The target is restriction modification enzyme subunit S2B from Mycoplasmoides pneumoniae, possibly a single domain of it.

Target sequence: MLIKRFKIKDICDIKRGRVISKLYIKNNPGEFPVYSSATVNNGEIGKIKDCDFNGEYVTWTTDGAQAGSVFYRNGQFNATNVCGILKVKSDEINTKFLAYALRLETPKFVNYACPIPKLMQGILAEIELDFPPLQIQEKIATILDTFPS

Starting minibinder: EEEEEEELERRLKELEEEIFKEIMDFVKKYDKEHGEDDEEYDKLIEKYIRYLVKNFVKYEEKEEEEEEEEKQ

Backbone model:
Amino acid sequence: MLIKRFKIKDICDIKRGRVISKLYIKNNPGEFPVYSSATVNNGEIGKIKDCDFNGEYVTWTTDGAQAGSVFYRNGQFNATNVCGILKVKSDEINTKFLAYALRLETPKFVNYACPIPKLMQGILAEIELDFPPLQIQEKIATILDTFPS
Amino acid sequence: EEEEEEELERRLKELEEEIFKEIMDFVKKYDKEHGEDDEEYDKLIEKYIRYLVKNFVKYEEKEEEEEEEEKQ
Repeated sequence: MLIKRFKIKDICDIKRGRVISKLYIKNNPGEFPVYSSATVNNGEIGKIKDCDFNGEYVTWTTDGAQAGSVFYRNGQFNATNVCGILKVKSDEINTKFLAYALRLETPKFVNYACPIPKLMQGILAEIELDFPPLQIQEKIATILDTFPS
Repeated sequence: EEEEEEELERRLKELEEEIFKEIMDFVKKYDKEHGEDDEEYDKLIEKYIRYLVKNFVKYEEKEEEEEEEEKQ
């Protein structure tokens, strides 16, 4: 079995969310979740009528007490400017496996020297992870999804 | 209270071993189908998978504690 090591920037397109205020969320209710910096409720802080993203993504919290938190997203959603977005661009990488593997590593890279903890895109992009063959990634992700909590 | 913590730790260790075994059974099947049989490399893979599973179980426990604290 061959394990390959990749940097995030080599296997993902990386974006950042936009400013979405609490006032905007209150005044524009809808069906599509907004993800920001919180971890409760799977990271959702509300639902709006807009849909900025559609599909399979990994998000991470860039700023705040929960900086470095990583989530798997599949569907229609929005992200604030303290939420980073990864889209897998390699056919060797399973998105859900990436979410599981990345969440274990990001705590090592969070900058706690600032008044607000941060894991900025430039640092996240250089994180290296080990990936088994795609079929193994898919099996691991399936098993971990059925893991009772 | 100590009994509850010991039982939880035992249950988590059992779950860790179950997940590890299921993944490794699949890995061994994959290696046979692709003609890979290197004992030294197999040991390295086994350590890698155990690292992933152990830390995943630890991560899930930590997330549950944080969610309970945030609700309070």

Every structure and binding outcome here is computed, not measured.

## Mutant 1

Is E22N predicted to give the binder better affinity than the baseline, the best design so far, has?

Prediction: No, poorer affinity. E22, in the binder's first helix, rests against target I143. With asparagine, no reliable binding pose emerges, perhaps because this shorter residue supports helices poorly. The starting design remains the baseline.

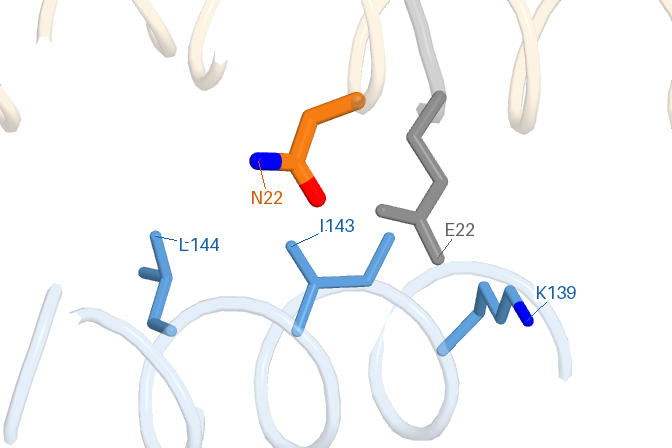
E22N is overlaid on the baseline pose near K139, I143 and L144, with the old side chain gray, the new one orange and target residues blue. Each close-up shows one of several predicted models, with close polar atoms joined by dashes; the text counts only contacts that most of the models share.

## Mutant 2

Is L15V likely to make the binder stickier?

Prediction: No, likely less sticky. First-helix L15 packs against target F147, which the shorter valine only grazes. The binder shifts, gaining contacts with target M1 and I140, while its Y48 loses hold of I3 and D130 and its Y59 leaves L104. The substitution is dropped.

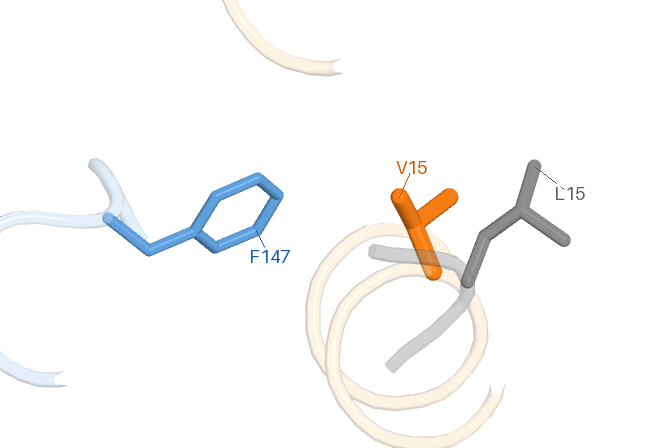
L15V appears beside F147, with the old binder overlaid on the new pose.

## Mutant 3

Does modelled binding get worse or better with Y48F, L52H and E60D?

Prediction: Much worse, most likely. All three lie in the binder's second helix. Y48 touches target I3, D130 and P132 and hydrogen-bonds to the D130 backbone, L52 meets F97, and E60 touches F147 and forms a salt bridge with R103.

The mutant has no dependable pose and is discarded. Removing a hydroxyl, making a greasy position polar and shortening an acid could each contribute.

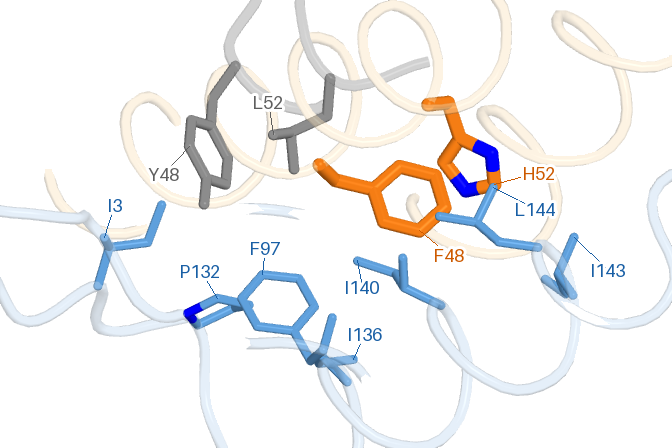
Y48F and L52H are overlaid on the baseline pose near I3, F97, P132 and I140.

## Mutant 4

Do L15F, E36D and F56L give better predicted affinity?

Prediction: No, poorer affinity. The binder adopts a different pose. F15 still meets target F147, but loop residue 36 trades a hydrogen bond to the target's M1 backbone for a glancing touch. Second-helix F56 lies against target Y100, L144 and F147, whereas leucine finds no stable partner. The blame cannot be divided, and none is kept.

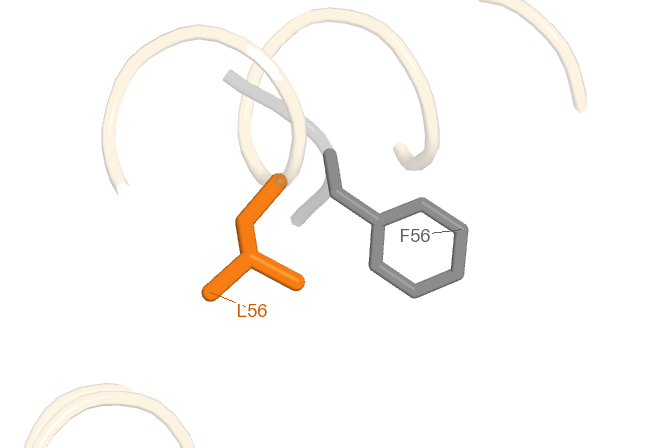
F56L is shown with the old binder overlaid on the new pose and no target residue close enough to draw.

## Mutant 5

Is F56W likely to make the binder stickier?

Prediction: No, likely about unchanged. Tryptophan preserves the contacts with target Y100, L144 and F147 and adds P148. The site seems to have room for a larger ring without rewarding it, so F56 stays.

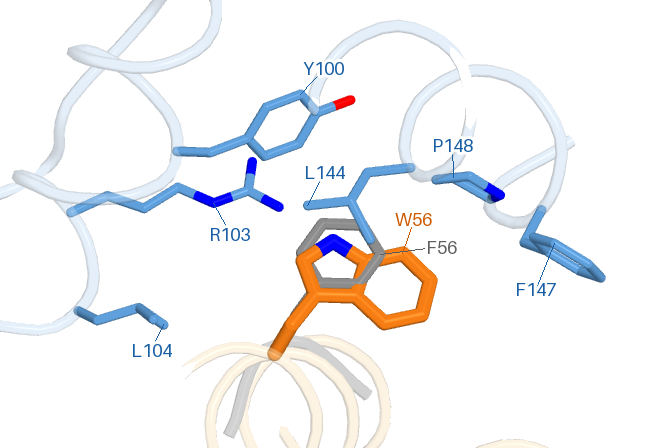
F56W appears among Y100, L144, F147 and P148.

## Mutant 6

Is binding expected to get worse or better with Y30D?

Prediction: Much worse, most likely. First-helix Y30 covers target P133, Q135 and I136. With aspartate, the binder has no convincing placement. A small, charged group probably cannot replace a broad ring on this largely nonpolar patch, and Y30 stays.

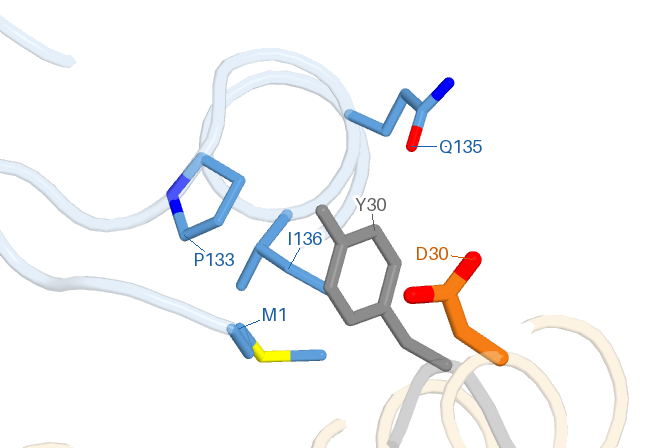
Y30D is shown with M1, P133, Q135 and I136.

## Mutant 7

Do L15I, F56G and E70K give better predicted affinity?

Prediction: No, poorer affinity. In an altered pose, I15 still reaches target F147. G56 has no side chain to make the ring's contacts, and K70, near the binder's end, loses the contact with target V40. Lost packing is a plausible cause, though no substitution is isolated. The baseline stands.

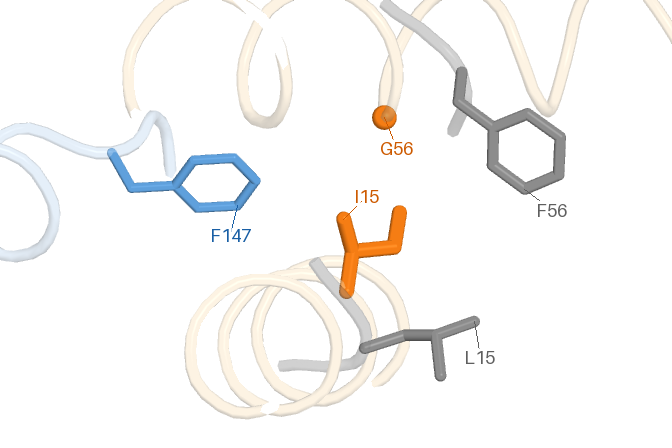
F56G and L15I appear with F147, the old binder overlaid on the new pose.

## Mutant 8

Is Y30L likely to make the binder stickier?

Prediction: No, likely less sticky. Leucine keeps none of tyrosine's contacts with target P133, Q135 and I136, and the pose changes. Alongside Y30D, this suggests that nonpolar character alone is insufficient and that the ring's reach matters. Y30 is retained.

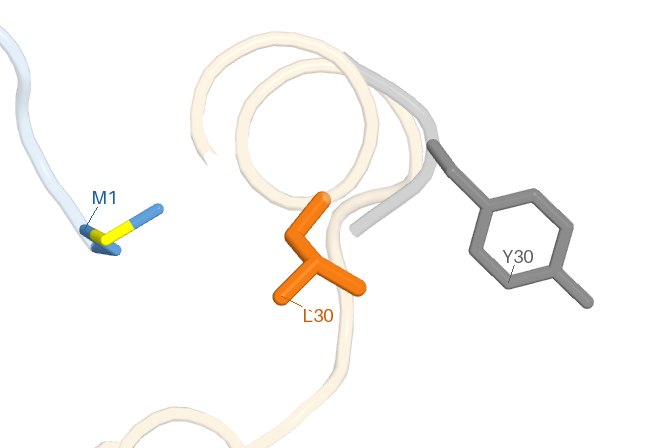
Y30L appears near M1, with the old binder overlaid on the new pose.

## Mutant 9

Does modelled binding get worse or better with I45Y?

Prediction: Worse, most likely. Second-helix I45 sits against target M1 and I3. Tyrosine keeps both and adds I136, so the contacts alone do not explain the decline. The bulky ring may crowd this spot, and it is not adopted.

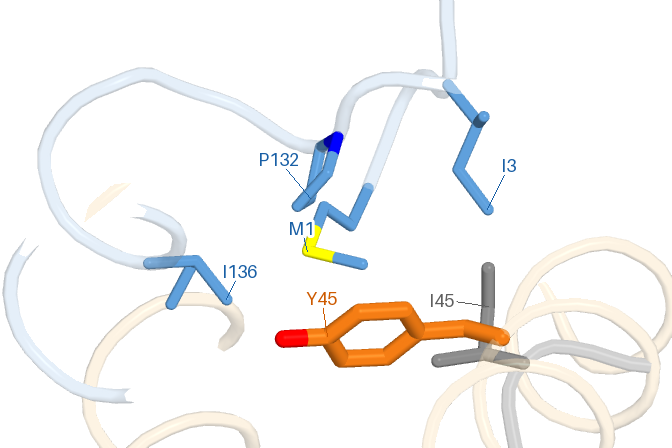
I45Y is shown among M1, I3, P132 and I136.

## Mutant 10

Does E22I give better predicted affinity?

Prediction: No, much poorer affinity. Isoleucine might seem a natural partner for target I143, which E22 touches, yet no trustworthy pose results. Branching close to the backbone may fit this helical position badly. E22 stays.

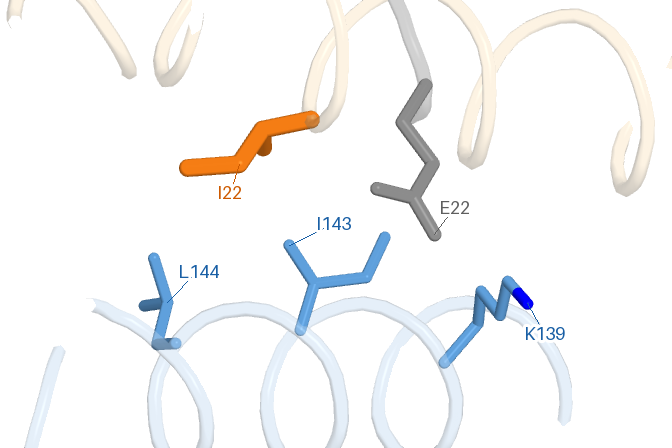
E22I is overlaid on the baseline pose near K139, I143 and L144.

## Mutant 11

Are E22K, V27L and E60H likely to make the binder stickier?

Prediction: No, likely less sticky. K22 still touches target I143, and first-helix L27 keeps valine's contacts with M1 and I136. H60 gives up target F147 and the R103 salt bridge, instead touching S149 and hydrogen-bonding to the P148 backbone. Binder Y30 also loses P133. The broken charge pair is one possible cause, and the set is dropped.

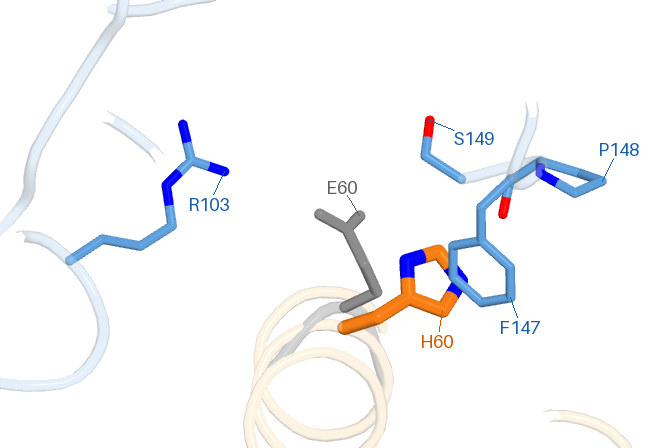
E60H appears with R103, F147, P148 and S149.

## Mutant 12

Is binding expected to get worse or better with I19V?

Prediction: Much worse, most likely. First-helix I19 presses against target F147. Valine is just one carbon smaller, but the mutant has no reliable pose. As with L15V, reach toward this ring seems important. I19 stays.

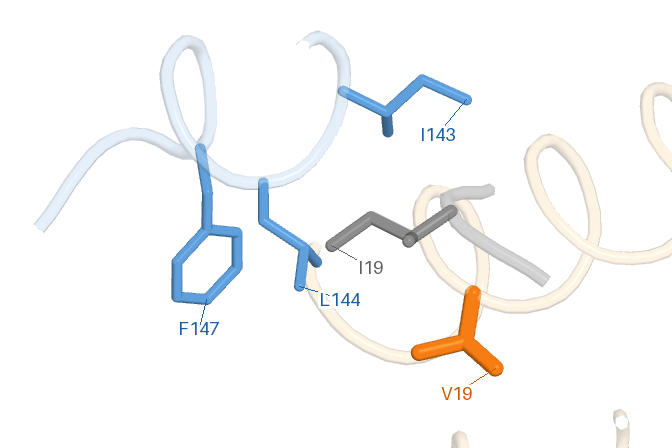
I19V is overlaid on the baseline pose near I143, L144 and F147.

## Mutant 13

Does I45A give better predicted affinity?

Prediction: Yes, better affinity. Alanine keeps target M1 and lets go of I3, while binder I49 now reaches M1 too. Given the decline with tyrosine, a small side chain may let the helix settle more comfortably against the start of the target chain. This mutant becomes the baseline.

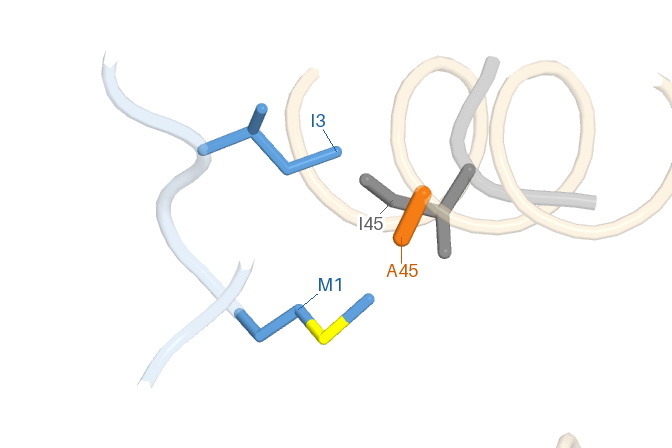
I45A is shown beside M1 and I3.

## Mutant 14

Are Y51G and E63K likely to make the binder stickier?

Prediction: Yes, likely stickier. Both lie in the second helix. Glycine removes Y51's hydrogen bond to target E105, and position 63 has no lasting target contact before or after. Binder L52 gains target I140, which may reflect closer seating, but neither substitution can be credited alone. Both carry forward into the new baseline.

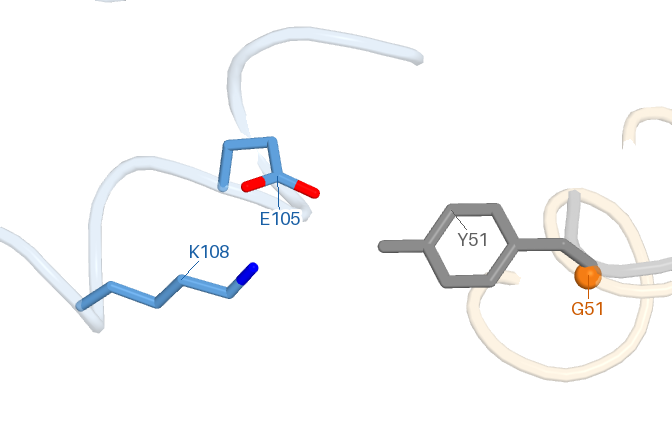
Y51G is shown near E105 and K108.

## Mutant 15

Does modelled binding get worse or better with E22A?

Prediction: Most likely neither. Alanine only brushes target I143, so glutamate's packing there appears dispensable. Alanine and glutamate both suit helices better than asparagine or isoleucine, which may explain the results at this position. The baseline keeps E22.

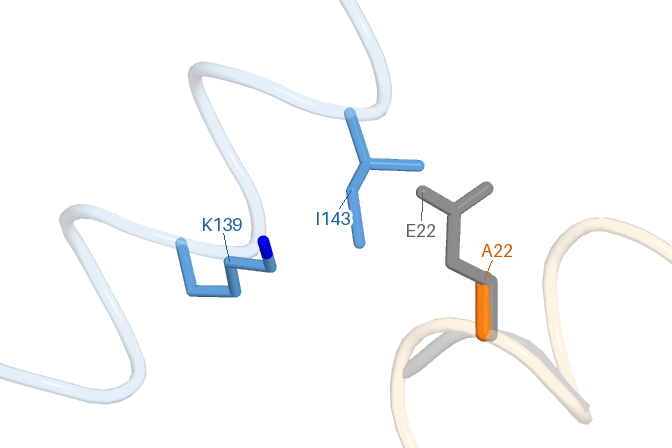
E22A appears beside K139 and I143.

## Mutant 16

Does L52R give better predicted affinity?

Prediction: No, much poorer affinity. Binder L52 nestles against target F97 and I140, and arginine leaves no credible pose. Burying a long, charged side chain among these nonpolar residues is probably costly. L52 stays.

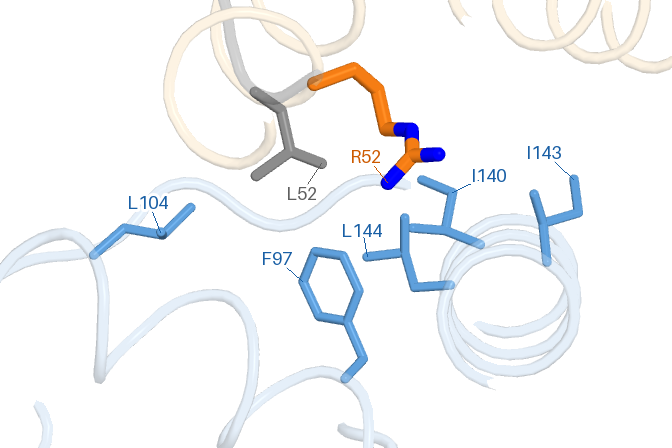
L52R is overlaid on the baseline pose near F97, L104, I140 and L144.

## Mutant 17

Are Y48I and Y59W likely to make the binder stickier?

Prediction: No, likely less sticky. I48 still touches target D130 but loses I3, P132 and the backbone hydrogen bond. In the same helix, W59 keeps target R103 and exchanges L104 for F71. Nearby packing rearranges, with binder L44 reaching I3 and I49 moving from M1 to I140. These gains apparently fail to compensate, and both tyrosines stay.

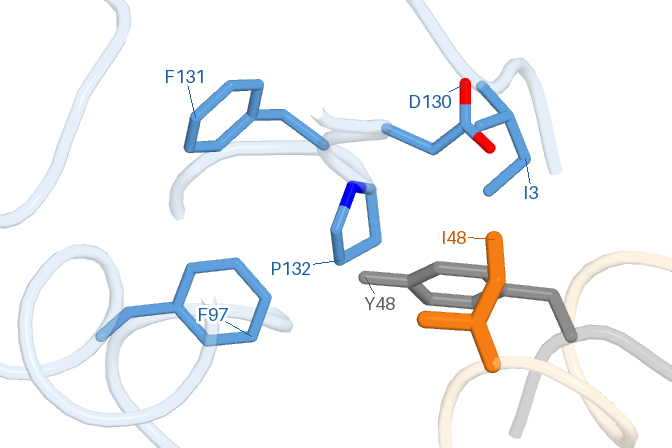
Y48I appears among I3, F97, D130, F131 and P132.

## Mutant 18

Is binding expected to get worse or better with F26E, N55M and F56H?

Prediction: Better, most likely. First-helix E26 gives up target I136 but stays against K139, whose positive charge may suit it, although no salt bridge is seen. Second-helix M55 keeps target L104 and offers it a greasier partner than asparagine. H56 retains Y100 and L144 but releases F147, which binder E18 now touches. Their separate effects are unknown, and all three enter the baseline.

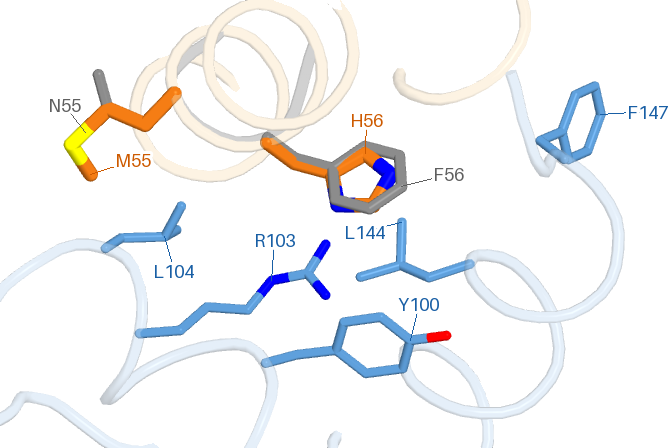
F56H and N55M are shown with Y100, R103, L104, L144 and F147.

## Mutant 19

Do Y41F, Y48I and Y59N give better predicted affinity?

Prediction: No, much poorer affinity. Second-helix residue 41 moves from target L2 to I3, I48 again retains only its packing against D130, and N59 loses L104 and scarcely reaches R103. Binder A45 and I49 both leave M1, and L52 trades I140 for Y100. Several anchors seem to loosen together, and the baseline stands.

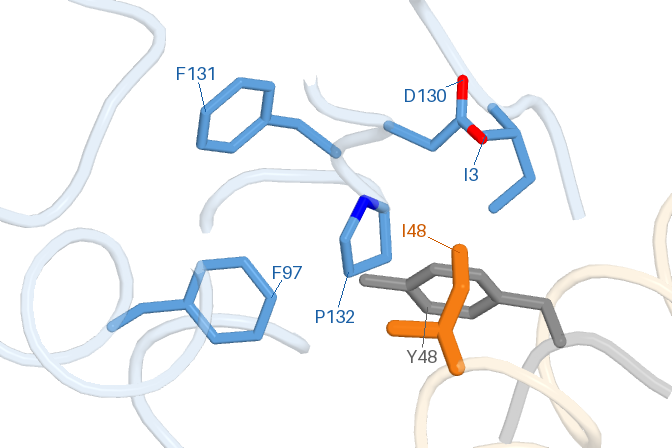
Y48I is shown with I3, F97, D130, F131 and P132.

## The resulting design

Mutant 18 is the best overall, carrying F26E, I45A, Y51G, N55M, F56H and E63K. It is predicted to bind far better than the starting design, with a confidently modelled interface.

Final sequence: EEEEEEELERRLKELEEEIFKEIMDEVKKYDKEHGEDDEEYDKLAEKYIRGLVKMHVKYEEKKEEEEEEEKQ

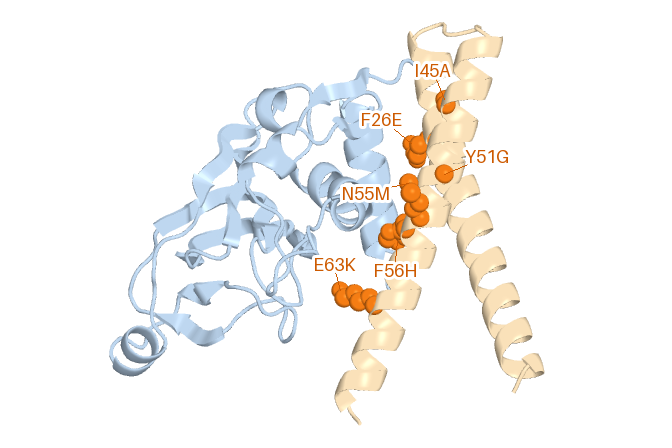
The final complex shows the target in pale blue, the binder in pale orange and the changed side chains as orange spheres.

## What the target wants

The predictions favor two helices laid across a mostly nonpolar surface. On the binder's first helix, L15 and I19 need enough length to reach target F147, I23 covers I140 and I143, and Y30 supplies a broad ring over P133, Q135 and I136. Position 22 does best with helix-friendly glutamate or alanine.

On the second helix, the models favor a small residue at 45 beside target M1 and a nonpolar one at 52 against F97 and I140. Evidence from combined substitutions supports keeping Y48 with its hydrogen bond to the D130 backbone, a ring at 56 against Y100 and L144, Y59 over R103 and L104, and E60 paired with R103. E26, G51, M55, H56 and K63 gain their support only as members of groups.

The predictions argue against valine at 15 or 19, asparagine or isoleucine at 22, aspartate or leucine at 30, added bulk at 45 and buried charge at 52. Extra contacts alone do not ensure better modelled binding.